A phenylalanine on one helix of the target, a DUF4404 family protein from Alphaproteobacteria, gives this site its only benzene ring, set among acidic and aliphatic neighbours. The binder is an antibody Fv. All structures and binding outcomes here are computed predictions, not assay measurements.

Target: MDRIELLAAINLLAQRLDHQPDDLHEVHFKVKELLDELRATGMPLPDDLVEFEKKLDQRVEGEPE

Starting Fv: VH: QVQLVQSGAEVKKPGASVKVSCKASGYTFSKYPVHWVRQAPGQGLEWMGYILAKYDMIRYNEKFKGKATMTSDTSASTAYMELSSLRSDDTAVYYCARSQFLLSSLDYWGQGTTVTVSS VL: DIVMTQSPSTLSASVGDRVTITCKASQSIDSDLAWYQQKPGKAPKLLISDASTLQSGVPSRFSGSGSGTEFTLTISSLQPDDFATYFCQQKFDSPLTFGQGTKLEIK

In silico complex, binder last:
Amino acid sequence: MDRIELLAAINLLAQRLDHQPDDLHEVHFKVKELLDELRATGMPLPDDLVEFEKKLDQRVEGEPE
Amino acid sequence: QVQLVQSGAEVKKPGASVKVSCKASGYTFSKYPVHWVRQAPGQGLEWMGYILAKYDMIRYNEKFKGKATMTSDTSASTAYMELSSLRSDDTAVYYCARSQFLLSSLDYWGQGTTVTVSS
Amino acid sequence: DIVMTQSPSTLSASVGDRVTITCKASQSIDSDLAWYQQKPGKAPKLLISDASTLQSGVPSRFSGSGSGTEFTLTISSLQPDDFATYFCQQKFDSPLTFGQGTKLEIK
């Protein structure tokens, strides 16, 4: 996938989490896979995406099962 | 239908502050970044930053840190921008605009709020 | 900051003309570019996202192309409603930045 397609896919995953909050761990895993693909392009990650990843990591860490 | 409605024009003296509001309707306010863009008279567009309530994210253009403070009230579907220590070169039209997260095309705009700073 | 440079600054044209406006980025921005139309006293209106994606409700005579550092907005047959100022905007990196604008005037 190209950069715009990867960013759009991450946005759709964030929207999915809004409608299906119980999907947090699956969404987190998929976001991490897309981030790895973005990093592999060698282009810098947008600052907004880096901040979003941190917040998502914190949410997963703090969520009781 | 998505709509952004801004507060009315303001005339201020140097040193004062002003708080501009941007009320959203027709969509879930907290899920979409609200951006602020200024346009000085006869000039182009300058991005000031955004606020995204859902993830508690605020991003400032470094140029406006310390000048602008962006806040929101999700229960009122309203974003705010406060400008402090006003100077004559803060005279501009201030727009709010919406984007999708990560895809920062500004798809809906408020009508603009004219702020005039005169001594 | 990524600098966006538009050309020409002013363009005079007649109804029915094909016009092209160019936007150049100071570094590669991939396809992370939007085009806006602004009429006097009005807010900008999004025409094109992601370099070439036409927004809903925008007439098909508008098209965008380019990637990397050079982008164009084309109006295939100019209409009276198209006389306005046009801005490009990069959405690749913060801060978001706009071109200085191109004023399209009636000849």

Binder residues carry H: or L: for the heavy or light chain and are numbered sequentially; target residues have no prefix. Each mutant is built on and compared with the reference, the best design so far.

## Mutant 1

H:Phe101→Arg is a loss for predicted binding. In the starting Fv, this CDR-H3 ring rests against Phe52. The mutant has no reliable pose, but a charged side chain probably suits that aromatic contact poorly.

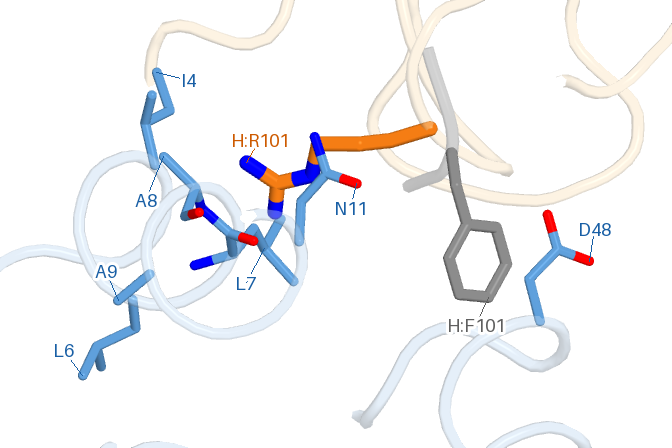
H:Phe101→Arg overlaid on the reference pose, with the old side chain gray, the new one orange, and target residues including Leu7, Asn11 and Asp48 blue. These views use one predicted model apiece and draw its polar contacts as dashes; the text goes by what most predictions agree on, which may be fewer bonds.

## Mutant 2

What H:Leu103→Phe with L:Lys91→Tyr does to modelled binding is weaken it. H:Leu103 lies against Ala8, while L:Lys91 has no stable target partner. The added rings may crowd the interface, though their placement is uncertain.

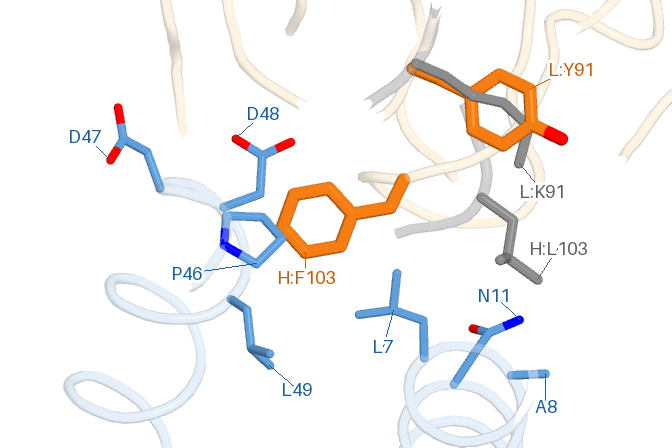
H:Leu103→Phe and L:Lys91→Tyr on the reference pose, with Leu7, Ala8 and Asp48.

## Mutant 3

Status of H:Tyr55→Met with L:Phe92→Ile: predicted affinity diminished versus the reference. The swaps remove rings that lean on Phe52 and Arg3, respectively. No dependable complex emerges, and either swap could be responsible.

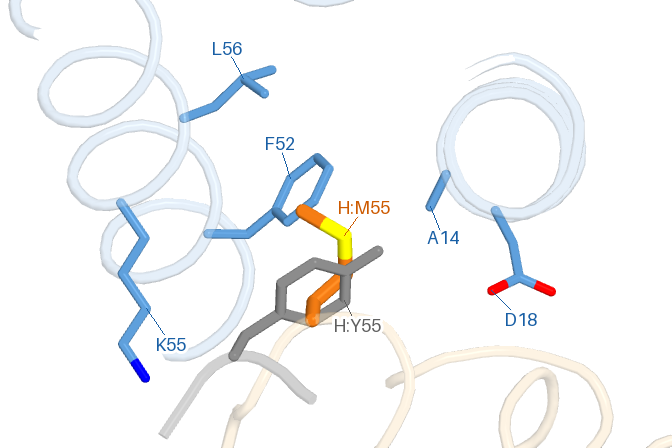
H:Tyr55→Met with Ala14, Phe52 and Lys55.

## Mutant 4

Against the target, H:Asp56→Ile makes for a worse predicted binder. This CDR-H2 aspartate has a backbone hydrogen bond with Lys55. Branched isoleucine might disturb the loop shape behind that bond, but the mutant's model is too uncertain to tell.

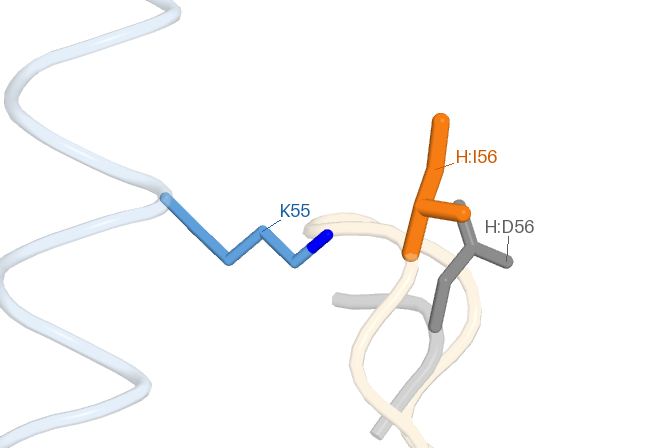
H:Asp56→Ile beside Lys55.

## Mutant 5

Here is the call for H:Gln100→Asn: computed binding is down. The CDR-H3 glutamine hydrogen-bonds to Asn11. Asparagine keeps the amide but is one carbon shorter and may not reach; its contacts are unresolved.

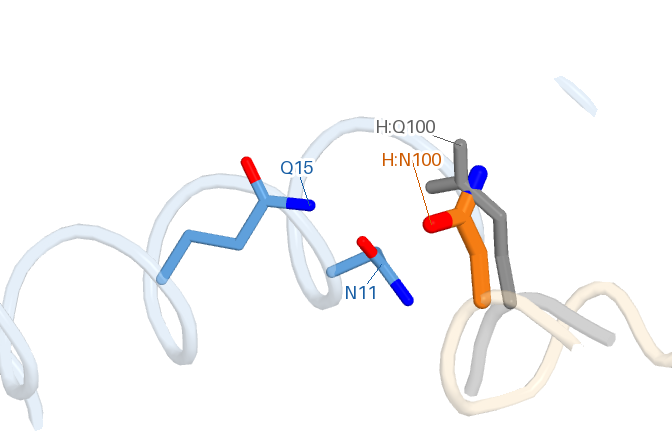
H:Gln100→Asn with Asn11 and Gln15.

## Mutant 6

The predicted affinity of the H:Tyr55→Asn, H:Arg59→Leu mutant comes out behind the reference. The tyrosine meets Phe52, and the arginine forms a salt bridge with Glu51 while lying along Asp47 and hydrogen-bonding to its backbone. The mutant cannot be placed reliably, but asparagine offers no ring and leucine no polar group.

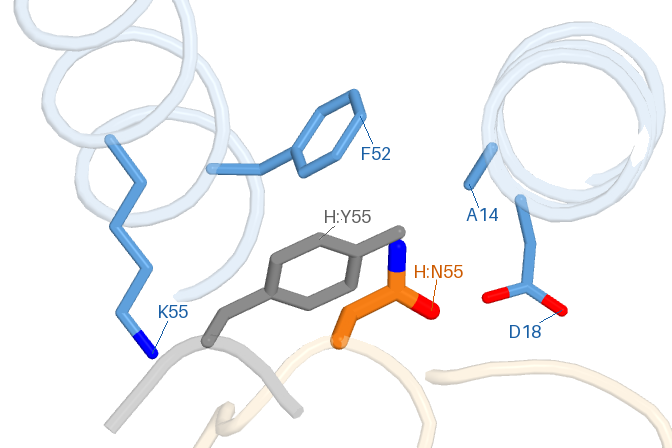
H:Tyr55→Asn with Ala14, Asp18 and Phe52.

## Mutant 7

H:Tyr50→Ser is a large gain for predicted binding, and this mutant becomes the reference. The CDR-H2 tyrosine presses on Asp48, whereas serine makes no lasting target contact. Elsewhere, H:Phe101 gains a backbone hydrogen bond with Asn11, and L:Asp93 is no longer near the like-charged Asp47. The benefit may therefore come from the interface settling differently.

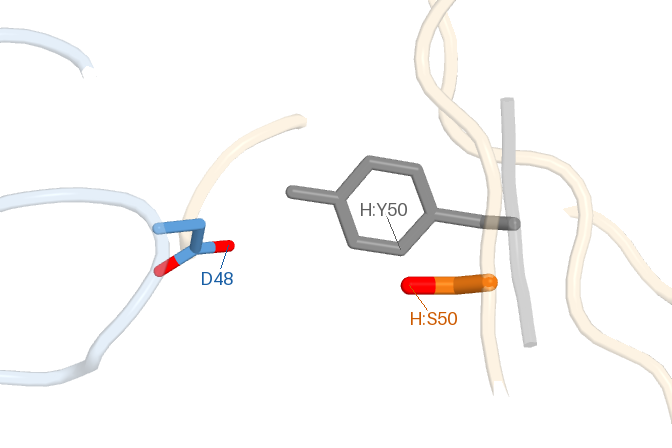
H:Tyr50→Ser beside Asp48.

## Mutant 8

What H:Arg59→Lys with L:Asp32→Glu does to predicted binding is weaken it sharply. In the reference, H:Arg59 now forms a salt bridge with Asp48, and L:Asp32 forms one with Arg3. Both swaps conserve charge, yet no trustworthy pose results, suggesting that geometry matters at one position or both.

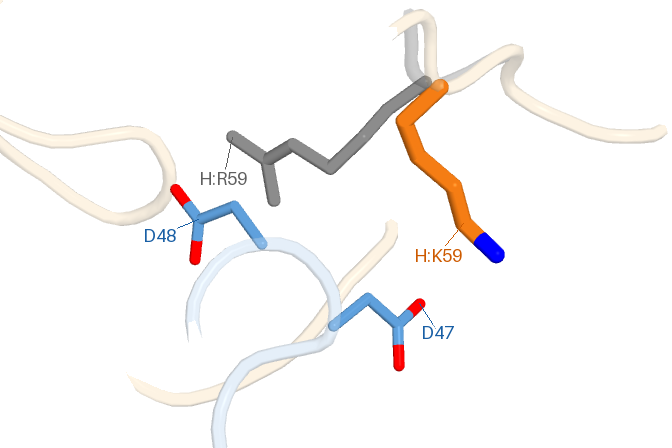
H:Arg59→Lys on the reference pose, with Asp47 and Asp48.

## Mutant 9

Status of H:Phe101→Ile with H:Leu103→Ser: modelled affinity greatly diminished. H:Phe101 here touches Ala14, Asp48 and Phe52, and H:Leu103 covers Ala8. The new contacts are unknown, but shrinking both side chains probably strips nonpolar packing from CDR-H3.

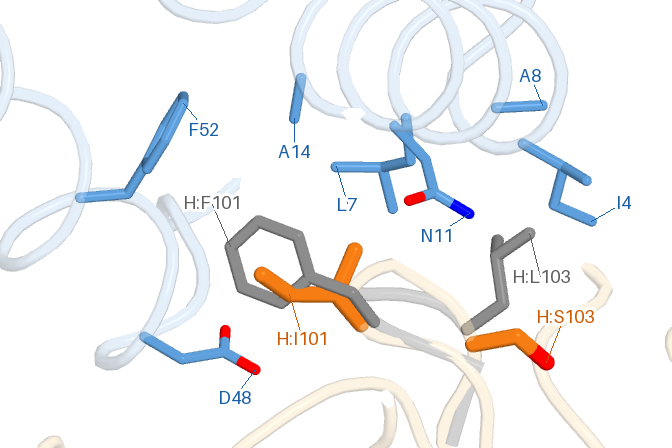
H:Phe101→Ile and H:Leu103→Ser on the reference pose, with Ala8, Ala14 and Phe52.

## Mutant 10

Against the target, H:Leu103→Trp with L:Asp32→Gly makes for a far worse predicted binder. Tryptophan may be too bulky for leucine's place against Ala8, and glycine cannot keep the salt bridge to Arg3. Neither effect is isolated, and the mutant's pose is unsettled.

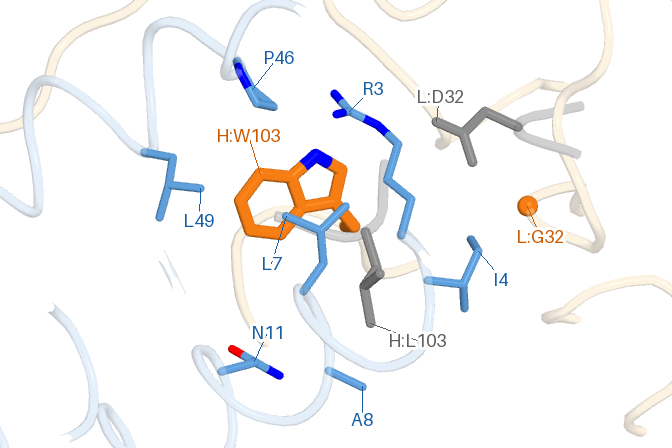
H:Leu103→Trp and L:Asp32→Gly with Arg3, Ile4 and Ala8.

## Mutant 11

Here is the call for H:Lys54→Asn, H:Met57→Gly, H:Phe101→Val and L:Asp50→Leu: predicted binding is far down. H:Lys54 pairs with Asp18, H:Met57 spans Asp48, Glu51, Phe52 and Lys55, H:Phe101 also meets Phe52, and L:Asp50 touches Ile4. Losing a salt bridge and so much packing could explain why no clear complex forms in the model.

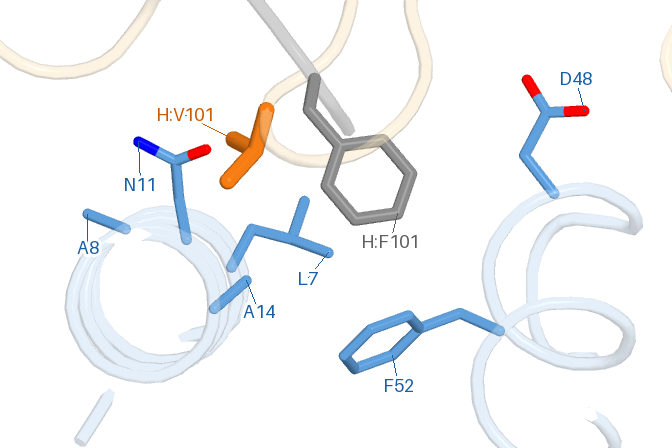
H:Phe101→Val with Asn11, Ala14 and Phe52.

## Mutant 12

With H:Tyr55→Leu, H:Asp56→Ser, L:Asp30→Thr and L:Ser31→Gly, computed affinity comes out far behind the reference. H:Tyr55 contacts Phe52 and has a backbone hydrogen bond with Lys55, and L:Asp30 rests on Met43. H:Asp56 and L:Ser31 only graze Lys55 and Ile4. The lost ring is a plausible cause, but there is no firm pose to check.

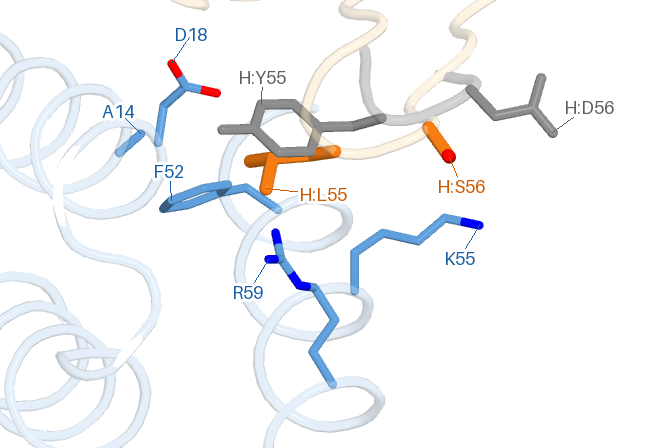
H:Tyr55→Leu and H:Asp56→Ser with Ala14, Phe52 and Lys55.

## Mutant 13

The combination of H:Lys31→Arg, H:Tyr55→Phe, L:Ser31→Leu and L:Asp32→Gln is a large gain for predicted binding, and all four swaps enter the reference. H:Arg31 keeps the Asp18 salt bridge. H:Phe55 retains the Phe52 and Lys55 contacts and adds Ala14, a nonpolar neighbour that may favor a ring without a hydroxyl.

In CDR-L1, L:Gln32 trades the Arg3 salt bridge for a hydrogen bond and reaches Ile4, which L:Leu31, like the serine, only brushes. H:Phe101 loses its backbone bond with Asn11. No single swap can take the credit.

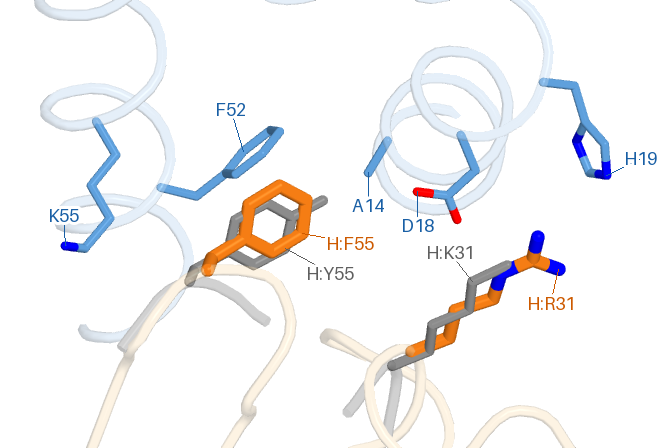
H:Tyr55→Phe and H:Lys31→Arg with Ala14, Asp18, His19 and Phe52.

## Mutant 14

Together, H:Phe55→Pro, L:Asp50→Thr, L:Phe92→Tyr and L:Ser94→Lys weaken modelled binding severely. In the reference, H:Phe55 covers Ala14 and Phe52, L:Asp50 meets Ile4, L:Phe92 sits against Arg3, Met43 and Pro44, and L:Ser94 hydrogen-bonds to Asp47. Proline removes an aromatic ring and may distort CDR-H2, though the mutant's arrangement is unresolved and any of the swaps could contribute.

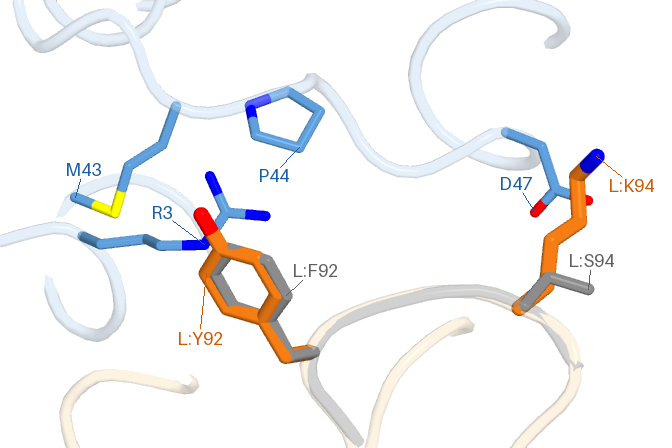
L:Phe92→Tyr and L:Ser94→Lys on the reference pose, with Arg3, Met43, Pro44 and Asp47.

## Mutant 15

Status of H:Ser50→Tyr with L:Ser94→Glu: predicted affinity improved, and both swaps are carried forward. Where serine made no stable contact, the restored H:Tyr50 lies against Asp48 and hydrogen-bonds to it. L:Glu94 gives up a hydrogen bond to Asp47 and puts negative charge near Asp47 and Asp48. H:Arg59 shifts its salt bridging from those aspartates to Glu51, and H:Lys54 comes near the target's like-charged Arg59.

These mixed contacts do not readily explain the gain. Since removing the same tyrosine helps in mutant 7, its value may depend on the surrounding sequence.

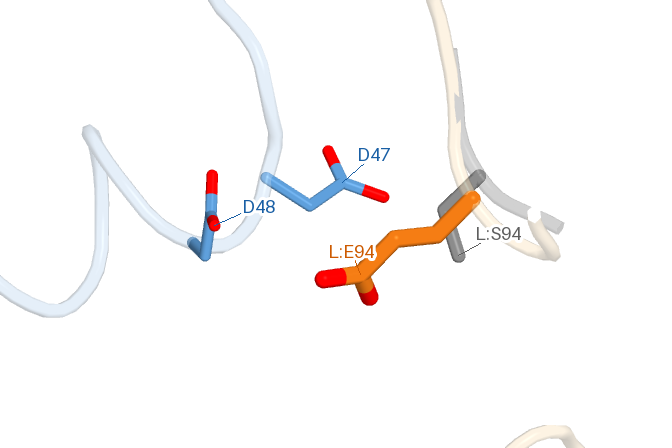
L:Ser94→Glu with Asp47 and Asp48.

## Mutant 16

Against the target, L:Glu94→Lys makes for a far worse predicted binder. Yet lysine replaces the apparent repulsion with a salt bridge to Asp48, and L:Asp93 no longer sits close to Asp47. Packing against Asp48 passes from H:Arg59 to H:Leu102. The contacts do not account for the loss, and charge pairing alone would suggest the opposite.

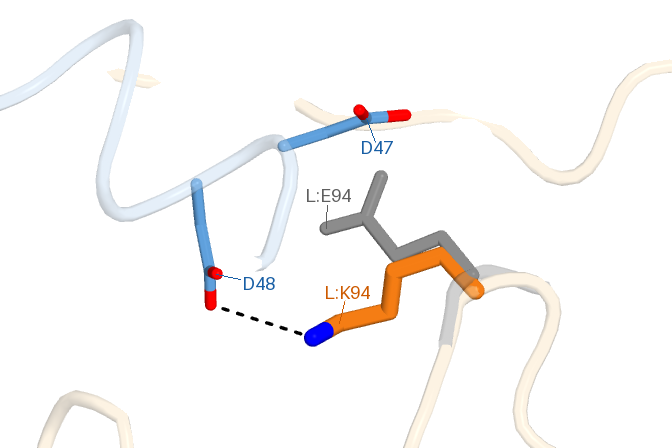
L:Glu94→Lys with Asp47 and Asp48.

## Mutant 17

Here is the call for H:Tyr50→Phe, H:Lys54→Pro, H:Phe55→Leu and L:Leu31→Thr: expected binding is steeply down. The heavy-chain swaps remove the hydroxyl by Asp48, the charge paired with Asp18 and the ring on Ala14 and Phe52; L:Leu31 merely skims Ile4. CDR-H2 is the likelier source of the loss, although no convincing pose confirms it.

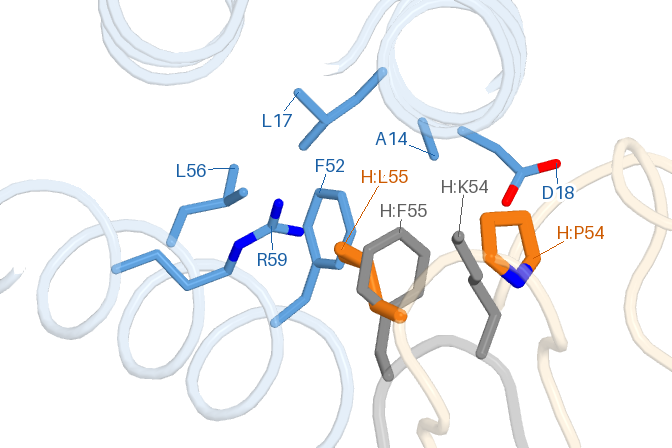
H:Phe55→Leu and H:Lys54→Pro with Ala14, Asp18 and Phe52.

## Mutant 18

With H:Asp56→Ser, H:Arg59→Lys, H:Phe101→Ile and L:Phe92→Leu, predicted affinity comes out far behind the reference. The original residues engage Lys55, Glu51, Phe52 and the Arg3–Met43–Pro44 patch, respectively. The replacements cannot be located with confidence, but aliphatic side chains may fit poorly where flat rings sit.

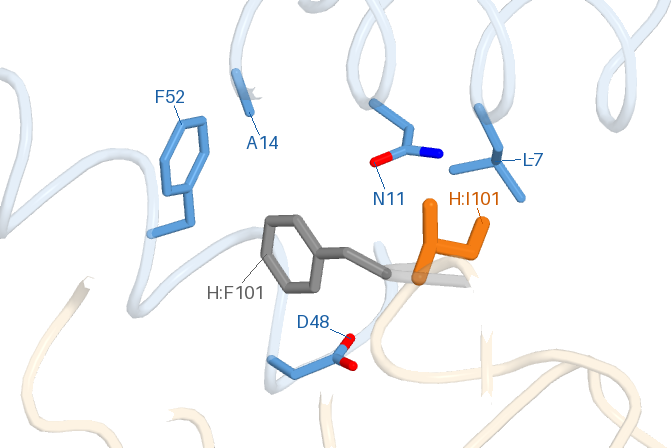
H:Phe101→Ile on the reference pose, with Asn11, Ala14 and Phe52.

## What the target favors

Mutant 15 is the best design overall, with far better predicted binding than the start and a confidently modelled interface. Its net swaps are H:Lys31→Arg, H:Tyr55→Phe, L:Ser31→Leu, L:Asp32→Gln and L:Ser94→Glu.

Final Fv: VH: QVQLVQSGAEVKKPGASVKVSCKASGYTFSRYPVHWVRQAPGQGLEWMGYILAKFDMIRYNEKFKGKATMTSDTSASTAYMELSSLRSDDTAVYYCARSQFLLSSLDYWGQGTTVTVSS VL: DIVMTQSPSTLSASVGDRVTITCKASQSIDLQLAWYQQKPGKAPKLLISDASTLQSGVPSRFSGSGSGTEFTLTISSLQPDDFATYFCQQKFDEPLTFGQGTKLEIK

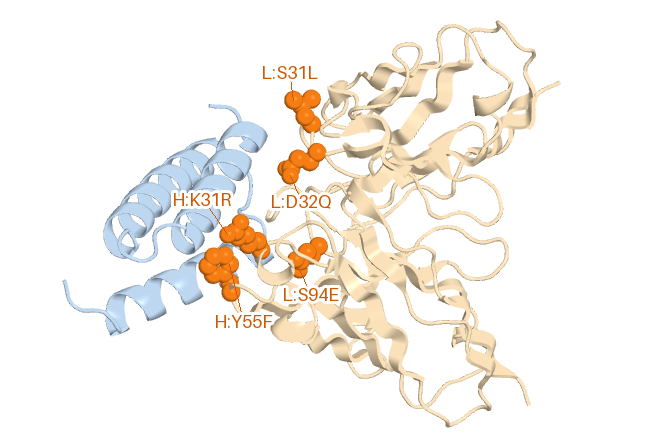
The final complex, with the target pale blue, the binder pale orange and side chains that differ from the start as orange spheres.

The predictions favor a nonpolar core, with H:Phe55, H:Met57 and H:Phe101 around Phe52, H:Leu102 on Ile10 and Leu49, and H:Leu103 on Leu7 and Ala8. L:Phe92 supplies a further ring at Met43 and Pro44. Around this core, the best model places positive H:Arg31 and H:Lys54 at Asp18, H:Arg59 at Glu51, and glutamines H:Gln100 and L:Gln32 at Asn11 and Arg3.

Single swaps support keeping H:Phe101, H:Asp56, H:Gln100 and L:Glu94; the other preferences rest on combined swaps or contacts alone. Serine and tyrosine at H:50 each appear in an improved mutant. The predictions disfavor arginine at H:101, isoleucine at H:56, a shorter amide at H:100 and lysine at L:94, however inviting the nearby aspartates look. Less directly, they also argue against removing the rings at H:55 and L:92, replacing H:Arg59 or resizing H:Leu103.